The target is a bacterial acylphosphatase: MTERQRRYFLVAGRVQGVGFRYFTRATACELGLGGFVRNRPDGLVEIEVEGEVVAMGEFEKAVRKGPPGARVETFTTEPRPLAASSPREFTIAV

The starting binder is an antibody Fv: VH: EVQLQQSGADLVKPGASVKLSCTASGFNFIDEFLHWVKQRPEQGLEWIGRIWPMFGQTKYDPKFQGKATITTDTSSNTAYLQLSSLTSEDTAVYYCASQDLRYIPALDYWGQGTSVTVSS VL: DIQMTQSPASLSASVGETVTITCRASGNINNNLAWYQQKQGKSPQLLVYSADRLADGVPSRFSGSGSGTQYSLKINSLQPEDFGSYYCQHQLLGRITFGGGTKLEIK

Predicted structure:
Amino acid sequence: MTERQRRYFLVAGRVQGVGFRYFTRATACELGLGGFVRNRPDGLVEIEVEGEVVAMGEFEKAVRKGPPGARVETFTTEPRPLAASSPREFTIAV
Amino acid sequence: EVQLQQSGADLVKPGASVKLSCTASGFNFIDEFLHWVKQRPEQGLEWIGRIWPMFGQTKYDPKFQGKATITTDTSSNTAYLQLSSLTSEDTAVYYCASQDLRYIPALDYWGQGTSVTVSS
Amino acid sequence: DIQMTQSPASLSASVGETVTITCRASGNINNNLAWYQQKQGKSPQLLVYSADRLADGVPSRFSGSGSGTQYSLKINSLQPEDFGSYYCQHQLLGRITFGGGTKLEIK
């Protein structure tokens, strides 16, 4: 039995221009998760991600730490409804 | 023109160490995961681990913790696999393989393999 | 940990036949499955990724299918160059797991 969830993350700090979006995408892909990551004009990074709950937990740990050169100062998360069909990809959105 | 070129065969003694190399040509692997895979004679494929060169981050199968060390030299586009405390169980062909998660979530390029023989 | 059970372990078939190789996961792997071909004395080569997507340059007689825990590789109208070993592969939680392999031999 595999439990699934979808979550939204909002990340603040030194998180743009430090490879954060590429780190996030590669992490999600390696963990088998779908969704997107996007730079916001206000300097924040937002993430929406869906998949198996154990993989979702590993994803959150990784993103809270971020890549070398990033400094995550604030990390906000909230649940979201599952997508109508499970996303097969994780993308860097505009 | 895309290739992963591996170092030549090694014959080594038990207890020694060996360091295998894998050099990419036709692409820059800093943005890719670089994996090492073991295949014993007449056996299947065993994943050893991988490195993410851009961030220097590694992961290993628990069976290879303490046995294998994966490193890179990004200026020469080369990855290395060091195997320590060699035994007859380490006699195998070792492959490197690349994974570019921007395009294909699979091991899309493979080296030709390096044969390691541990003589007892 | 997800275990991958690949069957059959070996298979004999004639040129022109259609064969199916299966891979069963111990849990739902959400189509994160690849298939590789390894010819005698050669390195593995990617055939299928994401369960059903054919890699570039792979003949259309190969196809992947499945979902959840059950996945298959089908080879239609077997050709002499198709004989060799086949492996499924899954990636989860940063780990790669290969199936035990299927050796496809000429009958």
């Amino acid at each position: 039995m595999t439990e699934r969830q979808r979550r939204y993350f909002l990340v603040a700090g030194r998180v743009q221009g430090v490879g954060f979006r590429y780190f996030t995408r590669a992490t999600a892909c390696e963990l088998g998760l779908g969704g997107f990551v996007r730079n916001r004009p206000d300097g924040l990074v937002e993430i929406e991600v869906e998949g198996e709950v154990v993989a979702m937990g590993e994803f959150e740990k990784a993103v809270r730490k971020g890549p070398p050169g990033a400094r995550v100062e604030t990390f906000t998360t909230e649940p979201r409804p599952l997508a109508a069909s499970s996303p097969r990809e994780f993308t860097i959105a505009v | 023109e895309v290739q992963l070129q591996q170092s030549g065969a090694d014959l080594v003694k038990p207890g020694a160490s060996v360091k295998l190399s894998c050099t990419a040509s036709g692409f820059n692997f800093i943005d890719e995961f670089l994996h090492w895979v073991k295949q014993r004679p007449e056996q299947g494929l065993e994943w050893i681990g991988r490195i993410w060169p851009m961030f220097g981050q590694t992961k290993y199968d628990p069976k290879f913790q303490g046995k294998a060390t994966i490193t890179t030299d990004t200026s020469s586009n080369t990855a290395y696999l060091q195997l320590s405390s060699l035994t007859s169980e380490d006699t195998a062909v070792y492959y490197c393989a690349s994974q570019d998660l921007r395009y294909i979530p699979a091991l899309d390029y493979w080296g030709q393999g390096t044969s390691v023989t541990v003589s007892s | 940990d997800i275990q991958m059970t690949q069957s059959p372990a070996s298979l004999s078939a004639s040129v022109g036949e259609t064969v199916t190789i299966t891979c069963r996961a111990s849990g739902n792997i959400n189509n994160n499955l690849a298939w590789y071909q390894q010819k005698q004395g050669k390195s593995p080569q990617l055939l299928v990724y994401s369960a059903d997507r054919l890699a570039d340059g792979v003949p259309s007689r190969f196809s992947g299918s499945g979902s959840g825990t059950q996945y298959s590789l089908k080879i239609n109208s077997l050709q002499p160059e198709d004989f060799g070993s086949y492996y499924c592969q899954h990636q989860l939680l940063g780990r790669i797991t290969f199936g035990g392999g299927t050796k496809l031999e000429i009958k």

Binder residues are marked VH or VL and numbered sequentially along each chain, not by an antibody numbering scheme; residues without a prefix belong to the target. Every structure and outcome here is a computed prediction, not a laboratory measurement.

The site centres on a target helix bearing F23, R25, A26 and E30. In the starting design, VH F33, VH W52 and VH L101 pack on A26, VH R50 forms a salt bridge with E30, and VH F55 lies against F23 and the loop prolines P67 and P68. VL L93 covers L31 and part of another helix, while CDR-L2 meets R88 and E89. Each trial modifies the baseline, meaning the best design so far, and is compared with it.

The first trial makes the replacement VL N31I in CDR-L1, and predicted target engagement is comparable to the baseline. Asparagine only grazes R88, and isoleucine does the same. Elsewhere, VH F33 loses its packing on A26 and VL L93 on A55, at no evident cost. The baseline is unchanged.

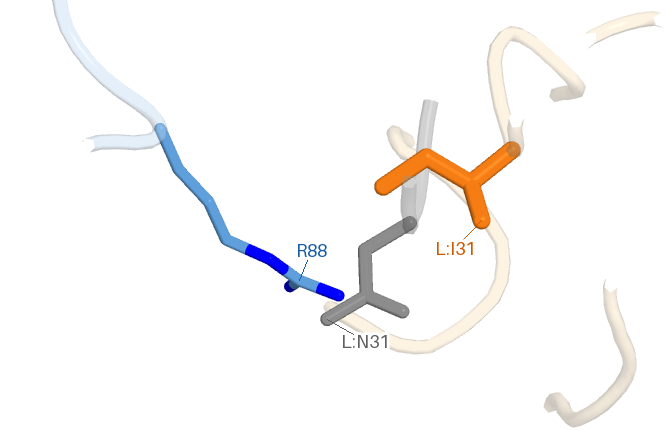
VL N31I beside R88, with the old side chain in gray, the new one in orange and target residues in blue. Throughout, dashed lines are the polar contacts of just the one model drawn; the description keeps to bonds found in a majority of the models.

Engineered into CDR-H1 of the baseline, VH F33I is predicted to loosen binding. The phenylalanine packs on A26 and E30, whereas the isoleucine variant cannot be placed on the target with confidence. A shorter, branched side chain probably cannot cover the helix as the flat ring does. VH F33 stays.

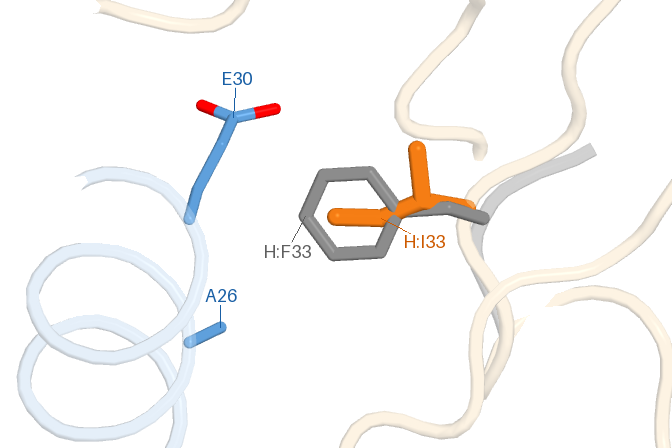
VH F33I with target residues A26 and E30.

Against the target, the VL N31D variant is predicted to perform worse than the baseline. An aspartate near R88 might seem to offer a salt bridge, but the asparagine's faint contact gives way to a complex with no reliable pose. The contacts do not explain why this position accepts isoleucine yet not aspartate, and the asparagine is retained.

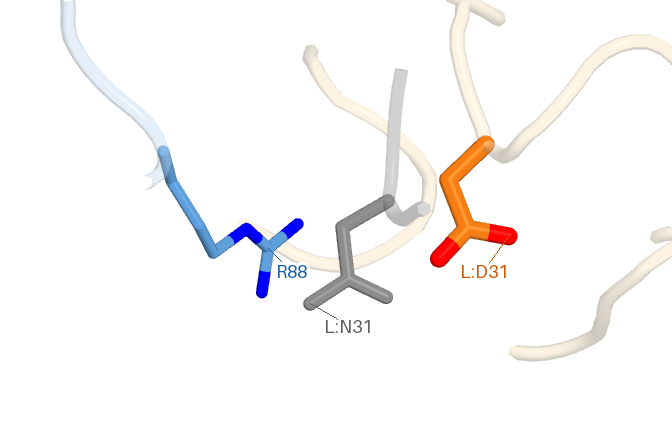
VL N31D with target residue R88.

With VH W52Y in CDR-H2, predicted engagement improves greatly. Tryptophan packs on F23 and A26, while the smaller tyrosine keeps only A26. The gains lie nearby: VH D31 and VH M54 now pack on Y22, and VH D31 forms a salt bridge with R25. Meanwhile, VL R53 loses its salt bridge with E89, and VL L93 its packing on E58. A slimmer ring may let the VH loops settle more closely along the helix. This variant becomes the baseline.

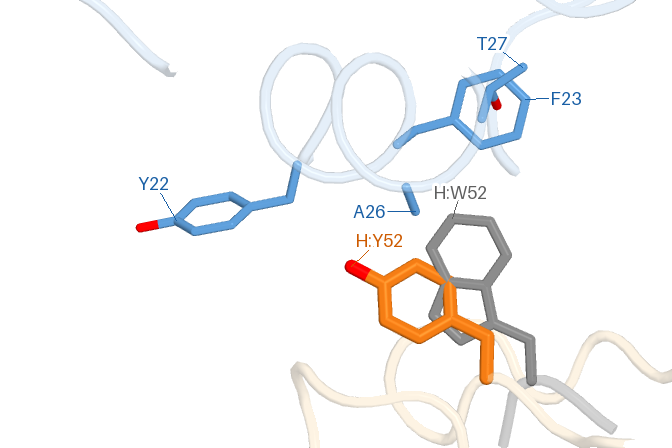
VH W52Y with target residues Y22, F23, A26 and T27.

Introduced into CDR-H3, VH P105M is expected to preserve binding. Proline has no lasting contact with the target, and the longer methionine reaches G32, just past the helix. This extra packing at the margin seems to add little, and it is not carried forward.

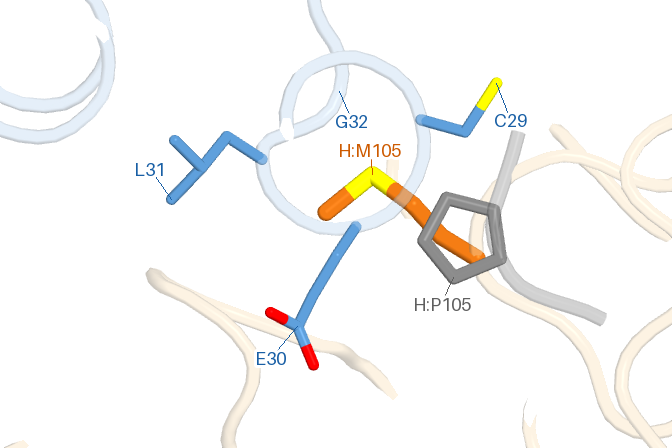
VH P105M with target residues C29, E30, L31 and G32.

A variant combining VH I104G in CDR-H3 with VL L92K in CDR-L3 is predicted to perform worse than the baseline. Neither position touches the target steadily, before or after. Losing hydrophobic side chains could unsettle the loops themselves, but the contacts offer no explanation, and the effect cannot be assigned to either replacement. Both are discarded.

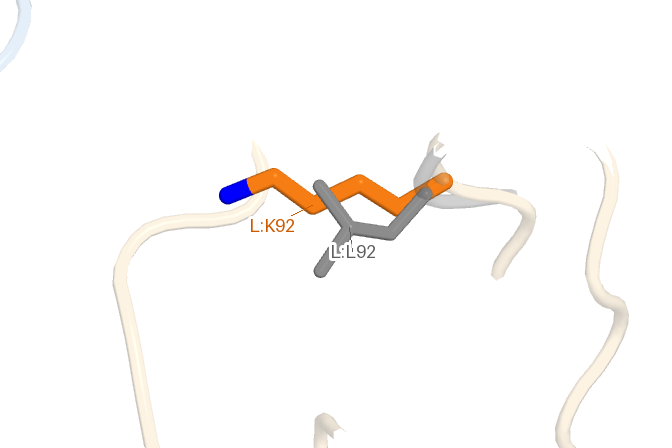
VL L92K, with no target residue close enough to be drawn.

The modelled effect of VH F55P, in CDR-H2, is a large drop in engagement. Phenylalanine rests against G19, F23, P67 and P68, a nonpolar patch well suited to an aromatic ring. With proline, no dependable arrangement of the complex emerges. Proline offers much less surface and restricts the backbone, and either could account for the loss. VH F55 is kept.

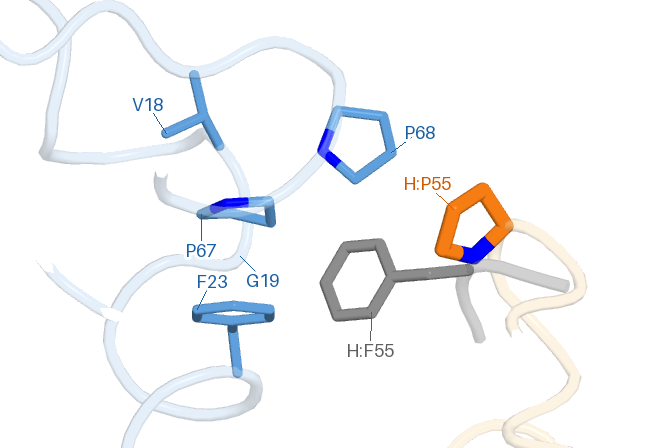
VH F55P, laid onto the earlier design's pose, with target residues V18, G19, F23, P67 and P68.

Built into the baseline, VH Y52V is predicted to loosen binding severely. Tyrosine packs on A26, while the valine variant has no well-defined position on the target. Smaller is therefore not simply better here. Taken together, the three residues tried suggest that this position needs an aromatic ring, with tyrosine fitting more comfortably than tryptophan. The tyrosine remains.

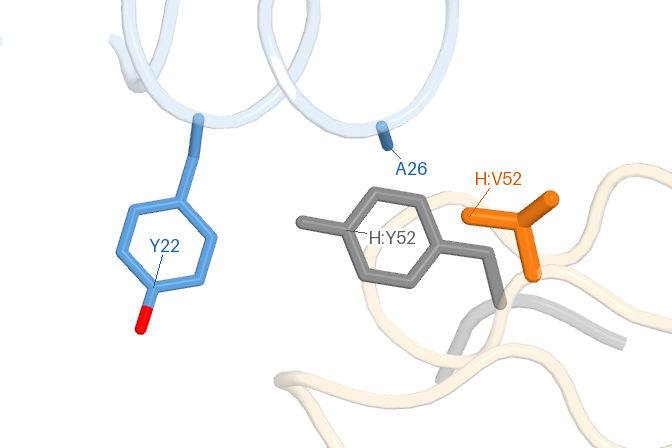
VH Y52V with target residues Y22 and A26.

The CDR-H3 variant VH R102S is computed to perform on par with the baseline. Arginine only brushes R25 and E89, and serine brushes these and F90. Neither the length nor the charge of the arginine appears to matter much, and the baseline stands.

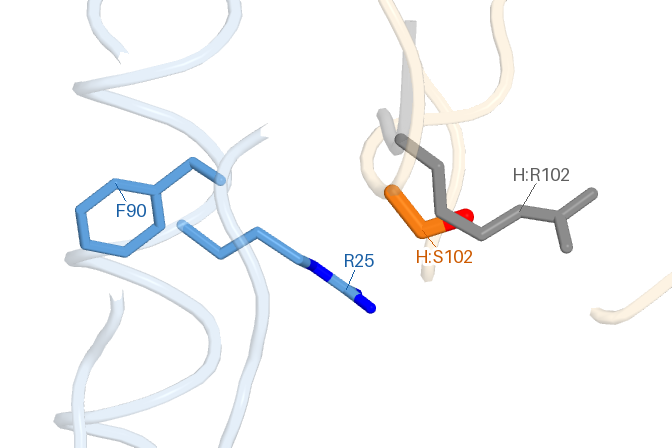
VH R102S with target residues R25 and F90.

For VH K59G in CDR-H2, predicted engagement is reduced. In the baseline, the lysine forms a salt bridge with E30, which glycine has no side chain to maintain. VH F33 gains packing on C29 and VH I104 on G32, but these evidently do not compensate. Positive charge beside E30 seems valuable, although glycine may also make the backbone too flexible. The lysine is retained.

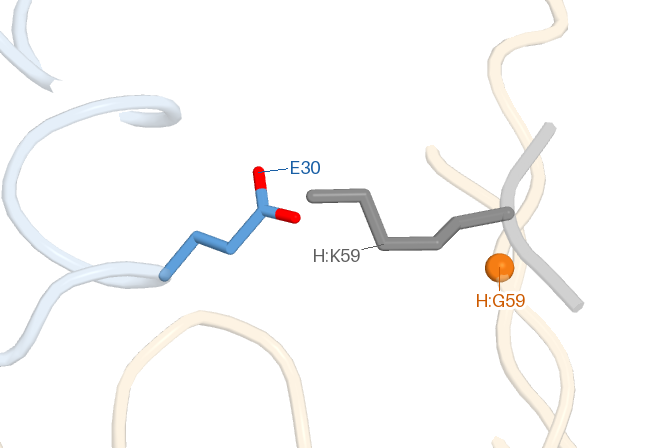
VH K59G with target residue E30.

Engineered into CDR-L3, VL Q91R is predicted to tighten binding. Glutamine makes only glancing contact with E30, whereas arginine packs on it and donates a hydrogen bond to the backbone of C29. Carbonyl groups at the C-terminal end of a helix lack their usual partners, so a long, positively charged donor is plausibly a good match. The variant becomes the new baseline.

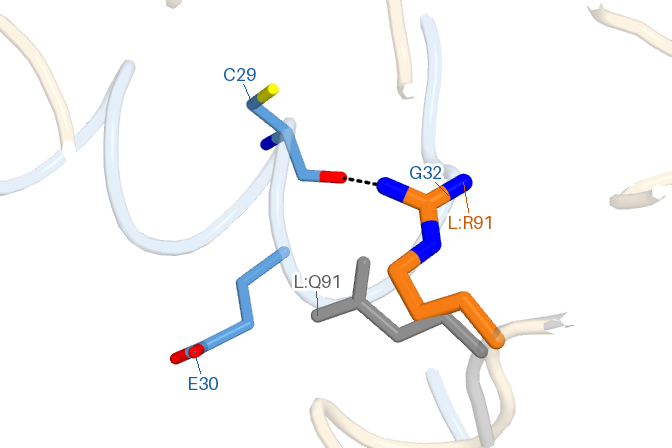
VL Q91R with target residues C29, E30 and G32.

Against the target, the variant carrying VH E32Y in CDR-H1 and VL N32Q in CDR-L1 is predicted to perform better than the baseline. VH position 32 makes no steady contact as either residue, and VL Q32 lightly touches L31 and G32, which the asparagine does not. Nearby, VH I30 takes over packing on Y22 from VH D31 and gains a backbone hydrogen bond to R25. The benefit may come from a subtle reseating of CDR-H1, but neither replacement is tested alone. Both enter the baseline.

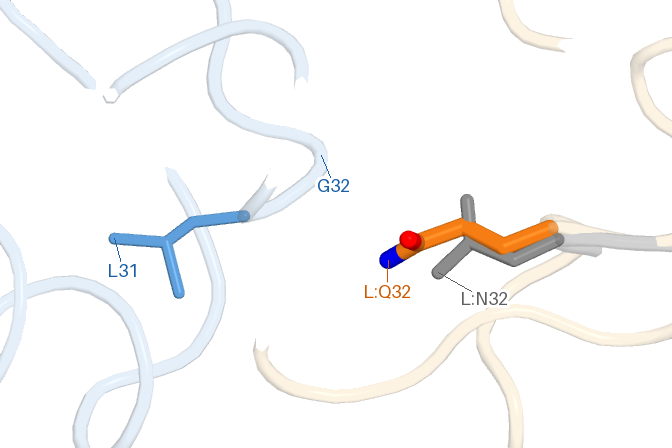
VL N32Q with target residues L31 and G32.

Pairing VH R102K with VL D52S in CDR-L2 leaves modelled engagement comparable to the baseline. Lysine grazes R25 just as arginine does, while serine gives up the aspartate's salt bridge with R88. That bridge may be worth little, as is common for charge pairs exposed to water. Neither replacement is adopted.

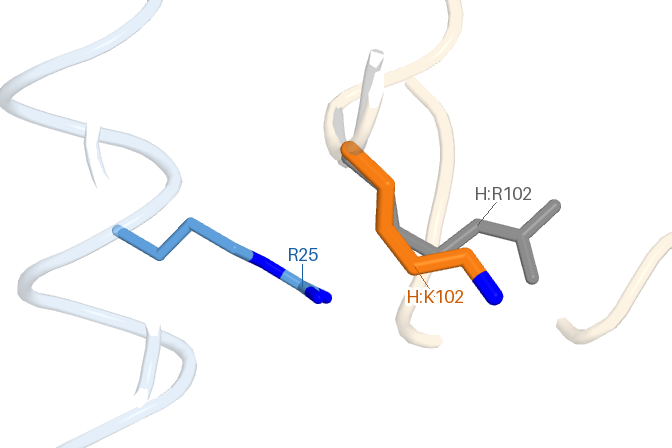
VH R102K with target residue R25.

Placed in CDR-L3, VL G94N is expected to loosen binding. The glycine's backbone forms a hydrogen bond with the backbone of E30; asparagine packs on E30 but loses that bond. Glycine probably permits a close approach or a loop shape that asparagine hinders, and it is kept.

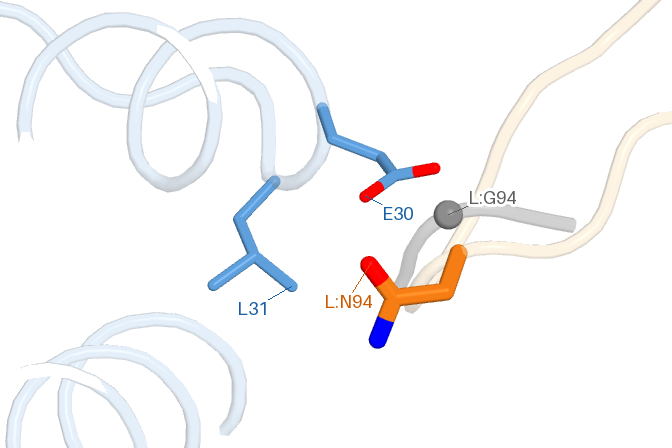
VL G94N with target residues E30 and L31.

The VL D52G variant is predicted to perform on par with the baseline. The salt bridge with R88 again disappears, with no contact in its place. Because this replacement is made alone, it shows more directly that the bridge is dispensable in the model. The baseline keeps its aspartate.

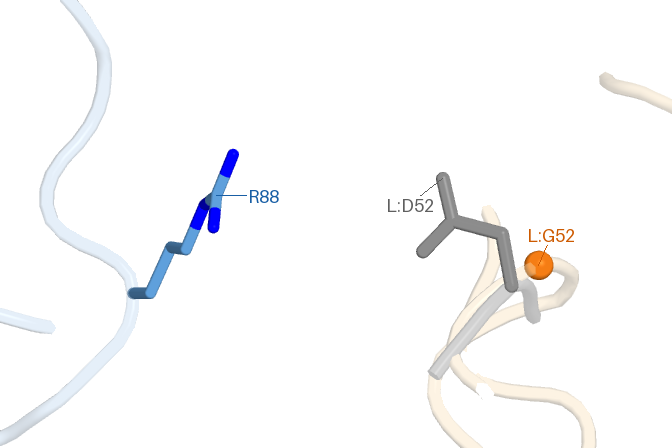
VL D52G with target residue R88.

With VL N30D in CDR-L1, predicted engagement is about the same as the baseline's. Asparagine has no persistent target contact, and aspartate forms a salt bridge with R4, near the target's N-terminus. At this edge of the site, the attraction may do little more than repay the cost of drawing the charges out of water. The replacement is not carried forward.

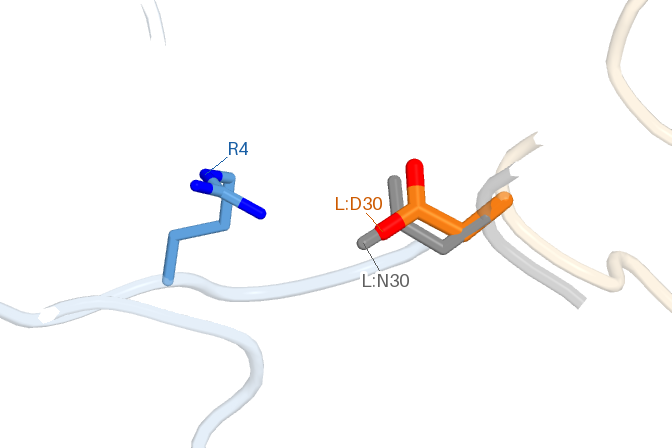
VL N30D with target residue R4.

Introduced on its own, VH R102K is predicted to preserve binding. Arginine skims R25, and lysine skims R25 and E89. Together with the earlier serine result, this suggests a tolerant position whose side chain contributes little. The baseline is unchanged.

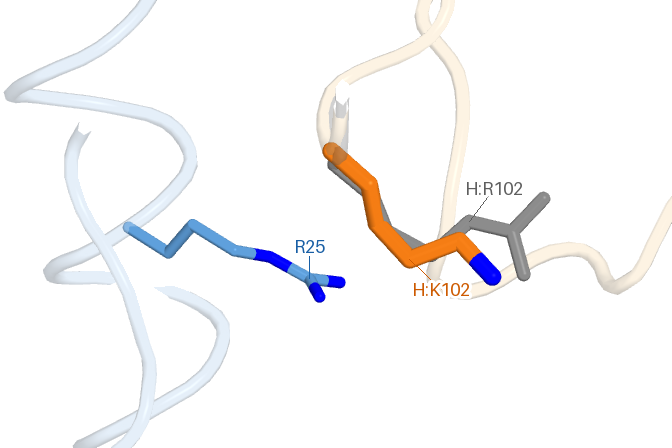
VH R102K with target residue R25.

Tested on the current baseline, the VL N31I variant is again computed to perform about equally well. Either side chain makes only marginal contact with R88, so a hydrophobic residue apparently finds little to cover here. The asparagine stays.

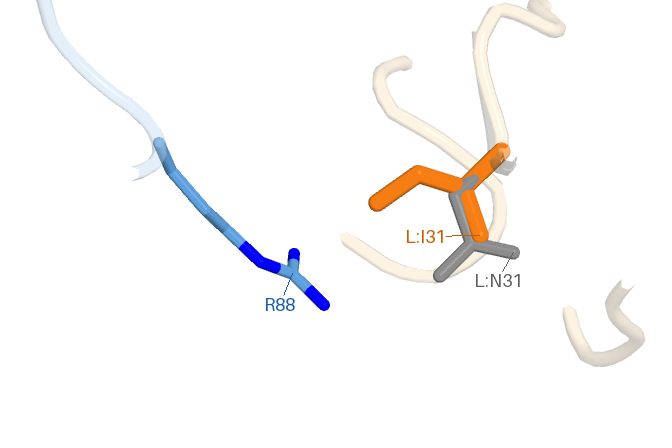
VL N31I with target residue R88.

The best design overall carries VH E32Y, VH W52Y, VL N32Q and VL Q91R. It has a confidently modelled interface and is predicted to bind far better than the starting design.

Its sequence is: VH: EVQLQQSGADLVKPGASVKLSCTASGFNFIDYFLHWVKQRPEQGLEWIGRIYPMFGQTKYDPKFQGKATITTDTSSNTAYLQLSSLTSEDTAVYYCASQDLRYIPALDYWGQGTSVTVSS VL: DIQMTQSPASLSASVGETVTITCRASGNINNQLAWYQQKQGKSPQLLVYSADRLADGVPSRFSGSGSGTQYSLKINSLQPEDFGSYYCQHRLLGRITFGGGTKLEIK

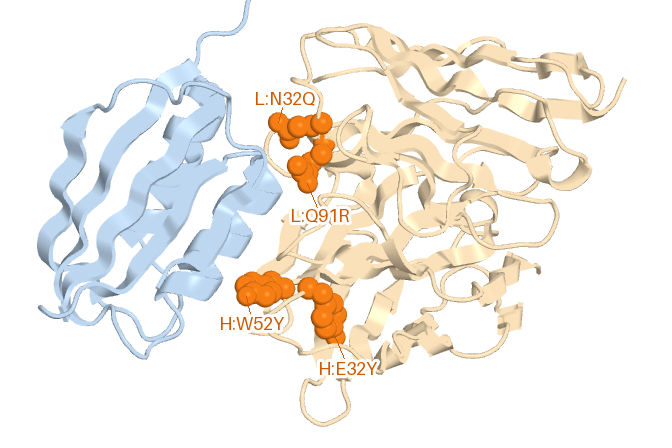
The whole final complex, with the target in pale blue, the binder in pale orange and side chains that differ from the start as orange spheres.

For this target, the predictions favor aromatic cover along the helix from Y22 to E30 and the adjoining loops: phenylalanine at VH 33 over A26 and E30, tyrosine at VH 52 over A26, and phenylalanine at VH 55 against G19, F23, P67 and P68. The smaller nonaromatic residues tried at these positions all fare worse, and tyrosine is much preferred to tryptophan at VH 52. VH I30, VH M54, VH L101 and VL L93 add nonpolar packing, and VH D31 pairs with R25, although none of these is tested by replacement.

Around E30 and the end of the helix, the predictions favor positive side chains and backbone hydrogen bonds. VH R50 and VH K59 pair with the glutamate, VL R91 bonds to the backbone of C29 and E30, and VL G94 meets E30 backbone to backbone. VH Y32 and VL Q32 are supported only as a pair.

Peripheral salt bridges to R4 or R88, extra packing from VH 105 and changes at VH 102 make little predicted difference. The changes to avoid are removing the aromatic rings or VH K59, putting asparagine at VL 94 or aspartate at VL 31, and combining VH I104G with VL L92K.